User: The target is a bacterial pentapeptide repeat-containing protein: MRRVFVRRRFEGCSFVGAKLNGARLGVEFAGCDFSSANLSRSFATDCRFVNCTFAEANLSDVHFISCVFEGCDFSAVKSLSGSVARSRFVGGVVALAQLEACITDGVVIR

The starting minibinder is: QLYRMANIEFGDDEIILYLRNSDGRLYKLTVPADNVVSIKMTKDSLELKYDDGTKATIKFKDIDQ

Structure prediction before any mutation:
């Protein structure tokens, strides 16, 4: 029953316009395009997003806890709120103003 | 034809991928969850990598037919 510490990975996938609202994302994403995707109320814990884009994506009320966003572009996100506590934003594009509706305890932006 | 993931569902034994093409047609692909470690999308295929290092390729043209 227990999965042995292997995290599945989606690579180069287009999630354009995807309906992922409320999804529990126990996977990693690399080079994925979430443009216009509905990710509202979704959950991700200890997940890694590498070189993903979120143009016009709905990230309302997310629970993205202890995640790593490496090279991710949030500059054109439609909405962003909820919690990103303990998450790290590295080498991408995110402005502090975009996180003002989030719980940001322990967030690192580099 | 351009393909995108319209939705994904995670089950205990299966990952269900909902793929939509540029004509709006929706396809449902069921992938065994136990040993798949990556799902890679190229312009013409979906590549599955398994934990033993083997791979499978699913061409979108084969789904569409």
């Amino acid at each position: 029953m227990r999965r042995v510490f292997v995290r599945r990975r989606f690579e180069g996938c287009s999630f354009v316009g995807a309906k992922l609202n409320g999804a529990r994302l126990g996977v990693e994403f690399a080079g994925c395009d979430f443009s216009s995707a509905n990710l509202s109320r979704s959950f991700a814990t200890d997940c890694r997003f590498v070189n993903c884009t979120f143009a016009e994506a709905n990230l309302s009320d997310v629970h993205f806890i202890s995640c790593v966003f490496e090279g991710c572009d949030f500059s054109a996100v439609k909405s962003l709120s909820g919690s990103v506590a303990r998450s790290r934003f590295v080498g991408g594009v995110v402005a502090l103003a975009q996180l003002e509706a989030c719980i940001t305890d322990g967030v690192v932006i580099r | 034809q351009l393909y995108r993931m319209a939705n994904i569902e995670f089950g205990d034994d299966e990952i269900i991928l909902y793929l939509r093409n540029s004509d709006g047609r929706l396809y449902k692909l069921t992938v065994p969850a136990d040993n798949v470690v990556s799902i890679k999308m190229t312009k013409d295929s979906l590549e599955l990598k398994y934990d033993d290092g083997t791979k499978a390729t699913i061409k979108f043209k084969d789904i569409d037919q």

All structures and outcomes here are computed predictions, untested by experiment.

Does N7L/M41L reduce the binder's hold on the target?

Advisor: Yes, the predicted hold drops sharply. Binder Asn7 only grazes target Lys19 and Leu20, but Met41 makes a backbone hydrogen bond with target Glu11 and rests against Cys13 and Ser14. The mutant cannot be placed reliably, leaving the cause unclear.

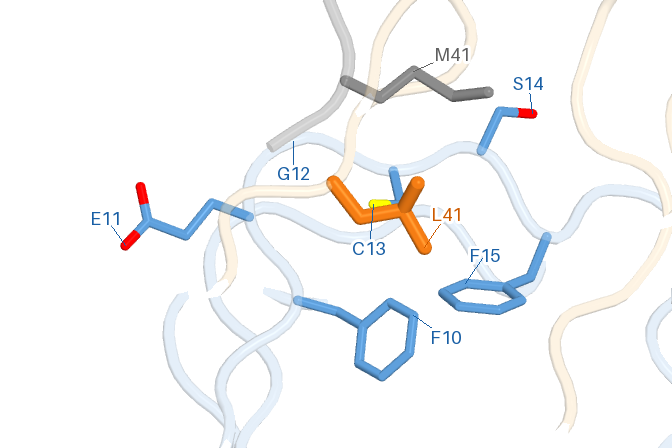
M41L laid onto the earlier pose near target Glu11, Cys13 and Ser14, with the old side chain gray, the new orange and target residues blue. Only one of the repeated predictions is pictured each time, with dashes for its possible hydrogen bonds; the description keeps to bonds found in a majority of the models.

User: Would R4I/M41Y likely compromise the hold?

Advisor: Yes, severely in the prediction, again with no dependable binding mode. Binder Arg4 ordinarily lies against target Ser14 and Val16, hydrogen-bonding to the latter's backbone. Both mutants replace Met41, so its flexible side chain may matter, though neither isolates it.

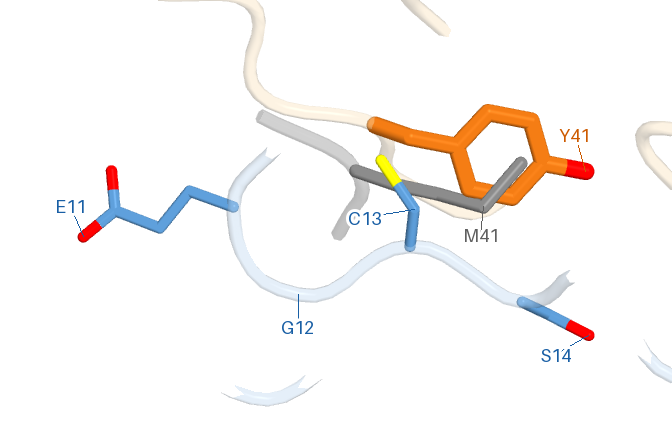
M41Y beside target Glu11, Cys13 and Ser14.

User: Verdict on R4F/I39L?

Advisor: Strongly detrimental to predicted binding. Binder Phe4 loses the hydrogen bond and merely brushes target Ser14 and Val16. Leu39 keeps Ile39's backbone bonds to target Arg9 and Glu11 and its contact with target Phe10. Elsewhere, binder Ile8 leaves target Leu20 and Met41 leaves Ser14, suggesting a disturbed fit.

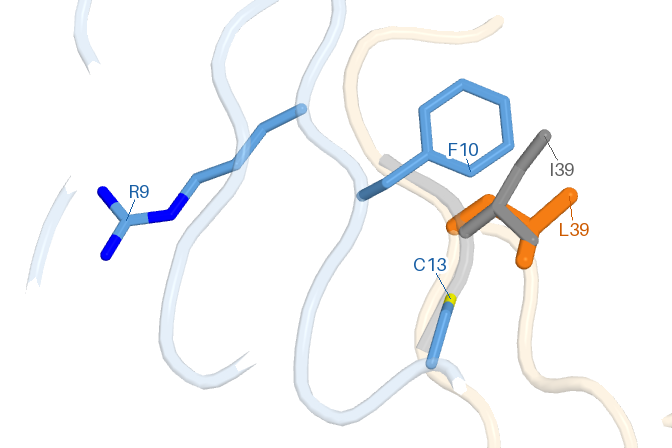
I39L beside target Arg9, Phe10 and Cys13.

User: Is the effect of S38I/K40R on affinity positive, negative or null?

Advisor: Positive, as modelled, and this becomes the running best. Binder Ser38 touches target Arg9, whereas Ile38 leans on Glu11, which Arg40 contacts as Lys40 did. Isoleucine suits a strand and arginine complements glutamate, so either could help.

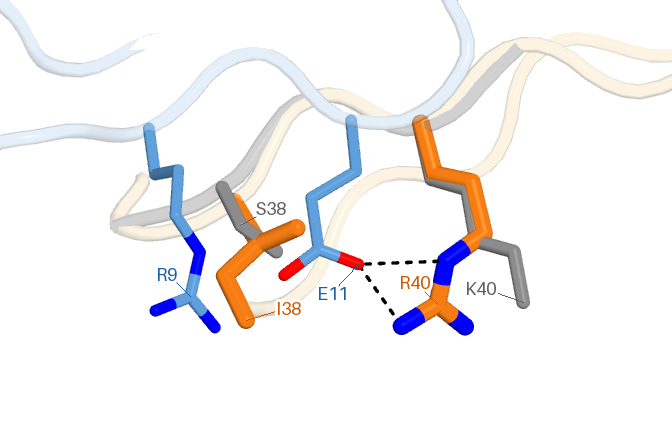
S38I/K40R beside target Arg9 and Glu11.

User: Could Y3W/R4A weaken the interaction?

Advisor: Unlikely; predicted binding stays similar, so the running best stands. Binder Trp3, like Tyr3, hardly reaches target Ser14. Ala4 still touches Ser14 but gives up Val16, so Arg4's hydrogen bond looks dispensable.

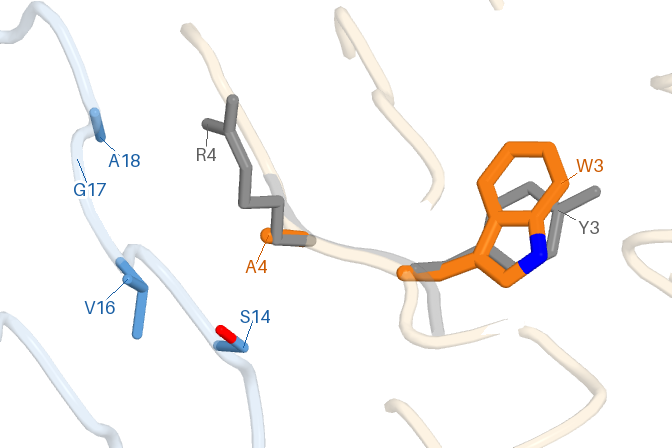
Y3W/R4A near target Ser14 and Val16.

User: Is complex formation favoured or disfavoured by Q1N/M5I?

Advisor: Neither, by the prediction, and neither substitution is kept. Binder position 1 makes no lasting contact either way. Ile5 reproduces Met5's packing against target Phe10, Cys13 and Phe15 and its backbone bond to Ser14.

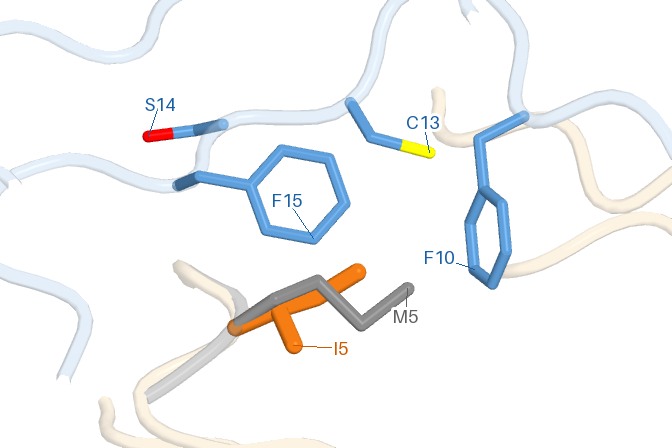
M5I among target Phe10, Cys13, Ser14 and Phe15.

User: Does M5I/A6N loosen the hold?

Advisor: No, the computed hold is about the same, and the running best stays. Binder Ile5 again matches methionine, and Asn6 keeps Ala6's backbone bond to target Lys19, which needs no particular side chain. Binder Ile15 slips off target Arg8 without evident cost.

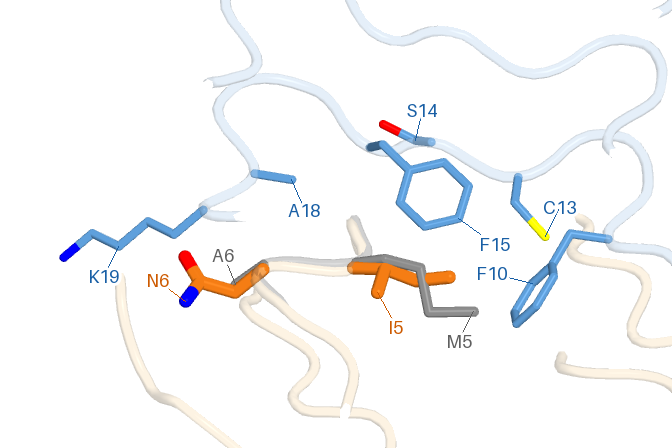
M5I/A6N near target Phe10, Phe15 and Lys19.

User: Would M5I/V36L compromise the hold?

Advisor: Unlikely; it is predicted to tighten, and both substitutions carry forward. Binder Val36 scarcely reaches target Arg8, while the longer Leu36 packs against it. Ile5 keeps target Cys13 and Phe15, though it and binder Leu17 ease off target Phe10. Since M5I appears in two neutral mutants, Leu36 is the likelier contributor, though never tested alone.

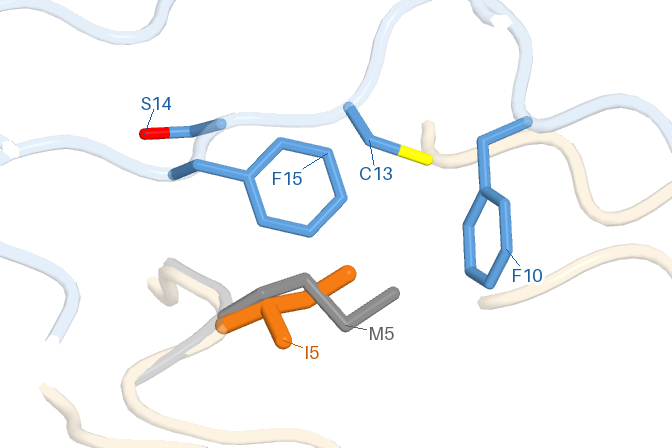
M5I beside target Phe10, Cys13 and Phe15.

User: Verdict on A33G/R40H?

Advisor: Detrimental in the prediction, so it is dropped. Binder Gly33 retains Ala33's backbone bond to target Arg8. Arg40's salt bridge with target Glu11 becomes a hydrogen bond from the mostly uncharged His40. Binder Leu36, Ile38 and Met41 also lose contacts, so lost charge or a looser loop could be responsible.

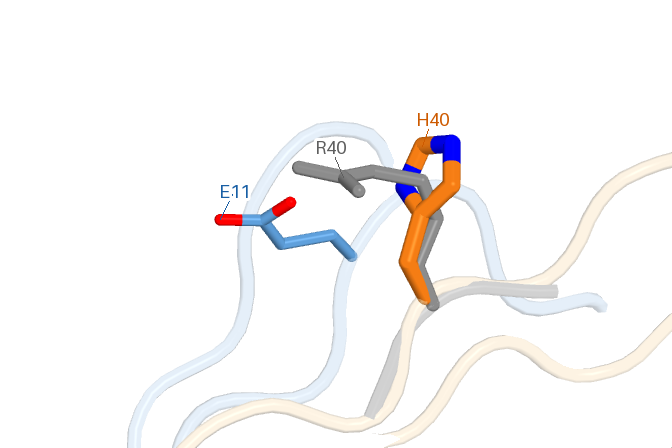
R40H beside target Glu11.

User: Is the effect of I5L/L17M positive, negative or null?

Advisor: Negative for predicted affinity. Binder Leu5 keeps Ile5's contacts, but Met17 loses Leu17's faint touch on target Phe10, and Leu36 leaves target Arg8. These small shifts do not clearly explain the decline.

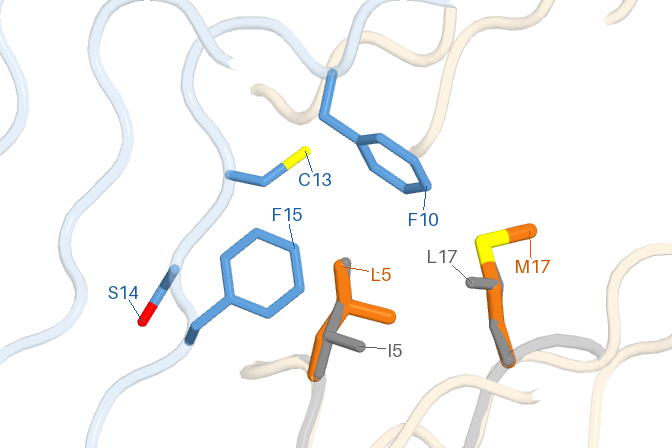
I5L/L17M near target Phe10, Cys13 and Phe15.

User: Could I8N/L36Q weaken the interaction?

Advisor: Yes, greatly, according to the prediction. Binder Ile8 nestles against target Phe10, Phe15 and Leu20, which polar Asn8 hardly touches. Gln36 moves from target Arg8 to Val6 and Arg7. New backbone bonds from binder Gly11 and Asp12 to Arg8 do not compensate, plausibly because hydrophobic packing matters more.

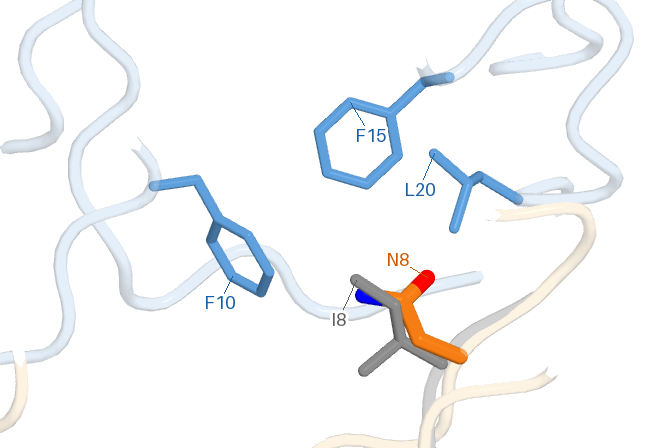
I8N beside target Phe10, Phe15 and Leu20.

User: Is complex formation favoured by R4N/A6W?

Advisor: It is predicted to be unaffected, so the running best remains. Binder Asn4 trades Arg4's contacts for a hydrogen bond to target Ser14. Trp6 keeps the backbone bond to target Lys19 and adds packing there, without net benefit.

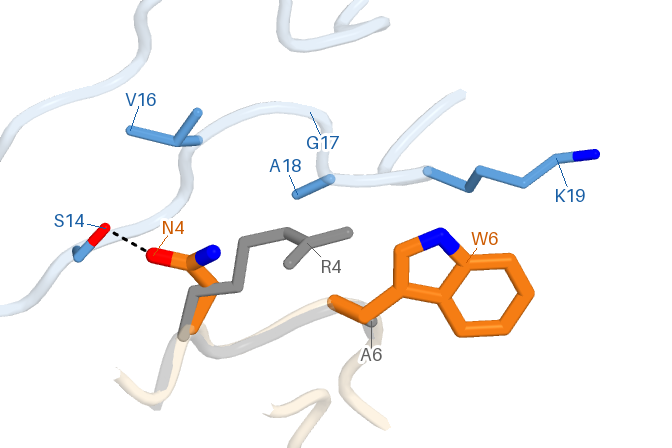
R4N/A6W near target Ser14, Val16 and Lys19.

User: Does I5V/F10M reduce the hold?

Advisor: No, the modelled hold is comparable, and neither is kept. The smaller binder Val5 retains target Phe15 but loses Cys13. Binder Phe10 contacts target Phe10 and Val27; Met10 contacts Leu25 and Val27 instead. Binder Ile8 and Leu36 lose packing, perhaps offset by a backbone bond from Asp12 to target Arg8.

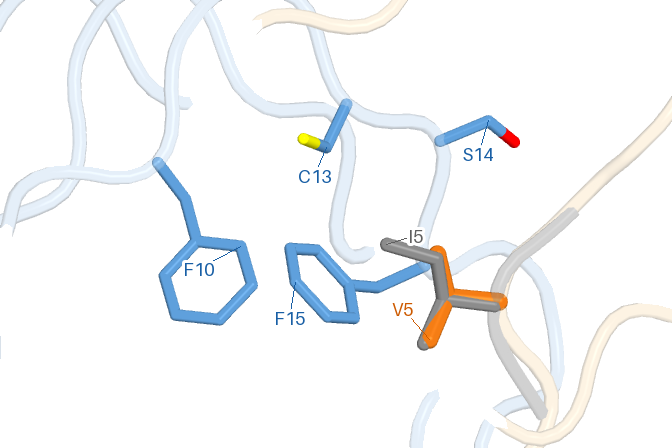
I5V beside target Phe10, Cys13 and Phe15.

User: Would N7Q/L17R compromise the hold?

Advisor: Yes, the predicted loss is large, with no trustworthy arrangement of the complex. Binder Asn7 and Leu17 only skim target Lys19 and Phe10, respectively. A charge near that hydrophobic surface could disrupt the interface or the fold, but Asn7 may also matter, as both mutants replacing it fare badly.

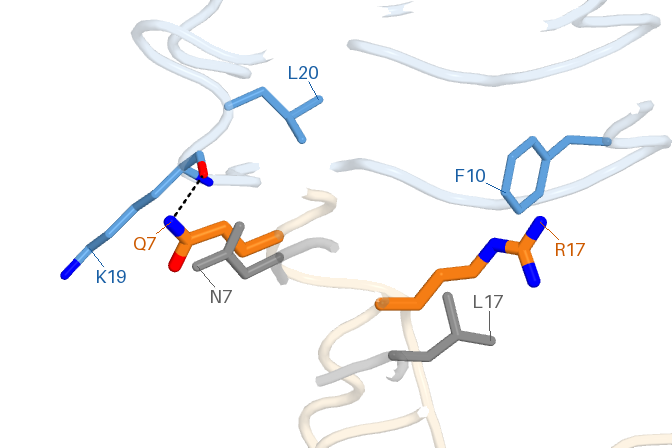
N7Q/L17R near target Phe10, Lys19 and Leu20.

User: Verdict on L2P/A6N?

Advisor: Neutral, as computed, leaving the running best unchanged. Binder position 2 has no persistent target contact as leucine or proline, and Asn6 again preserves the backbone bond to target Lys19.

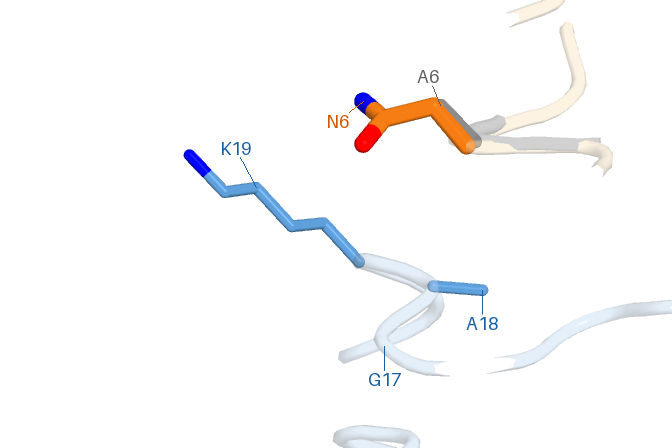
A6N beside target Gly17, Ala18 and Lys19.

User: Is the effect of I8M/F10L positive, negative or null?

Advisor: Positive for predicted affinity, making this the running best. Binder Met8 keeps target Phe10, Phe15 and Leu20 and extends to Phe29. Leu10 retains target Phe10 and Val27, while binder Asp12 gains a backbone bond to target Arg8 and Ile38 leaves Arg9. The smaller leucine may make room for methionine's reach, though their effects are not separated.

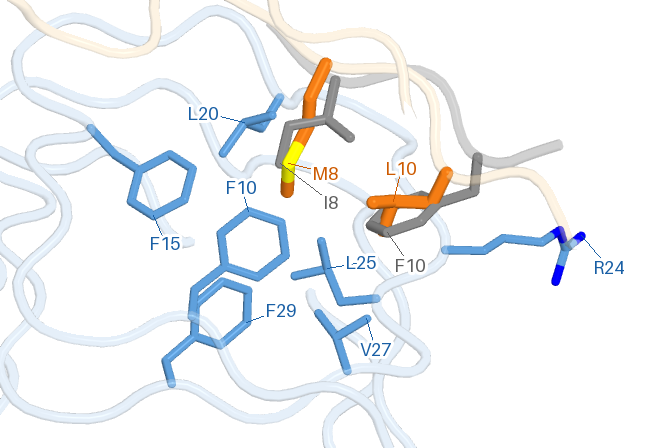
I8M/F10L among target Phe10, Phe15, Leu20, Val27 and Phe29.

User: Could L17F/I38V weaken the interaction?

Advisor: Unlikely; predicted binding stays similar, and neither is adopted. Binder Leu17 now packs against target Phe10, as does Phe17, although binder Ile5 loses that contact in the mutant. Val38 meets target Glu11 just as Ile38 does.

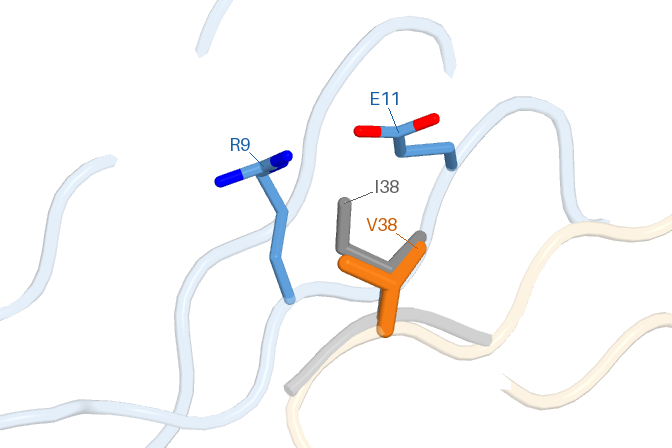
I38V beside target Arg9 and Glu11.

User: Which design is best overall?

Advisor: The one carrying M5I/I8M/F10L/V36L/S38I/K40R, predicted to bind far better than the start, with a confidently modelled interface: QLYRIANMELGDDEIILYLRNSDGRLYKLTVPADNLVIIRMTKDSLELKYDDGTKATIKFKDIDQ

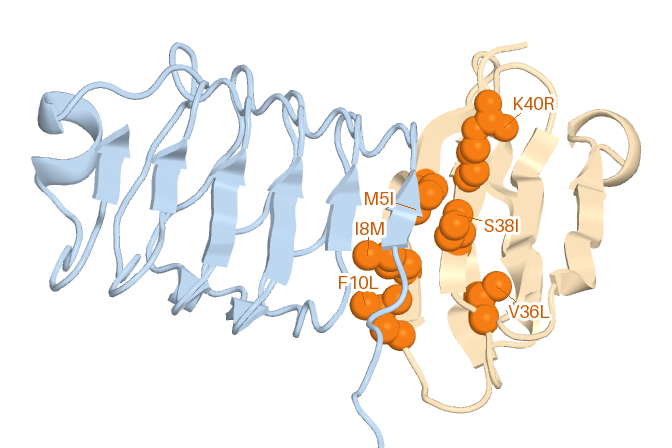
The final complex, with the target pale blue, the binder pale orange and side chains differing from the start as orange spheres.

User: What does this target want from a binder?

Advisor: The predictions favour two binder strands anchored by backbone hydrogen bonds: positions 5 and 6 to target Ser14 and Lys19, and 37, 39 and 41 to Arg9 and Glu11. Hydrophobic side chains at binder 5, 8, 10, 17 and 39 cover the patch around target Phe10 and Phe15, with Met8 reaching Phe29 and Leu10 touching Val27. Leucine at 36 suits target Arg8, while isoleucine or valine at 38 and arginine at 40 suit Glu11.

Binder positions 1 to 3 and 6 appear tolerant, and 4 accepts alanine or asparagine. With the caveat that all substitutions come in pairs, the predictions argue against polar or charged residues at 8, 17 and 36, bulky hydrophobic ones at 4, leucine at 5 or 39, histidine at 40, and replacing Asn7 or Met41.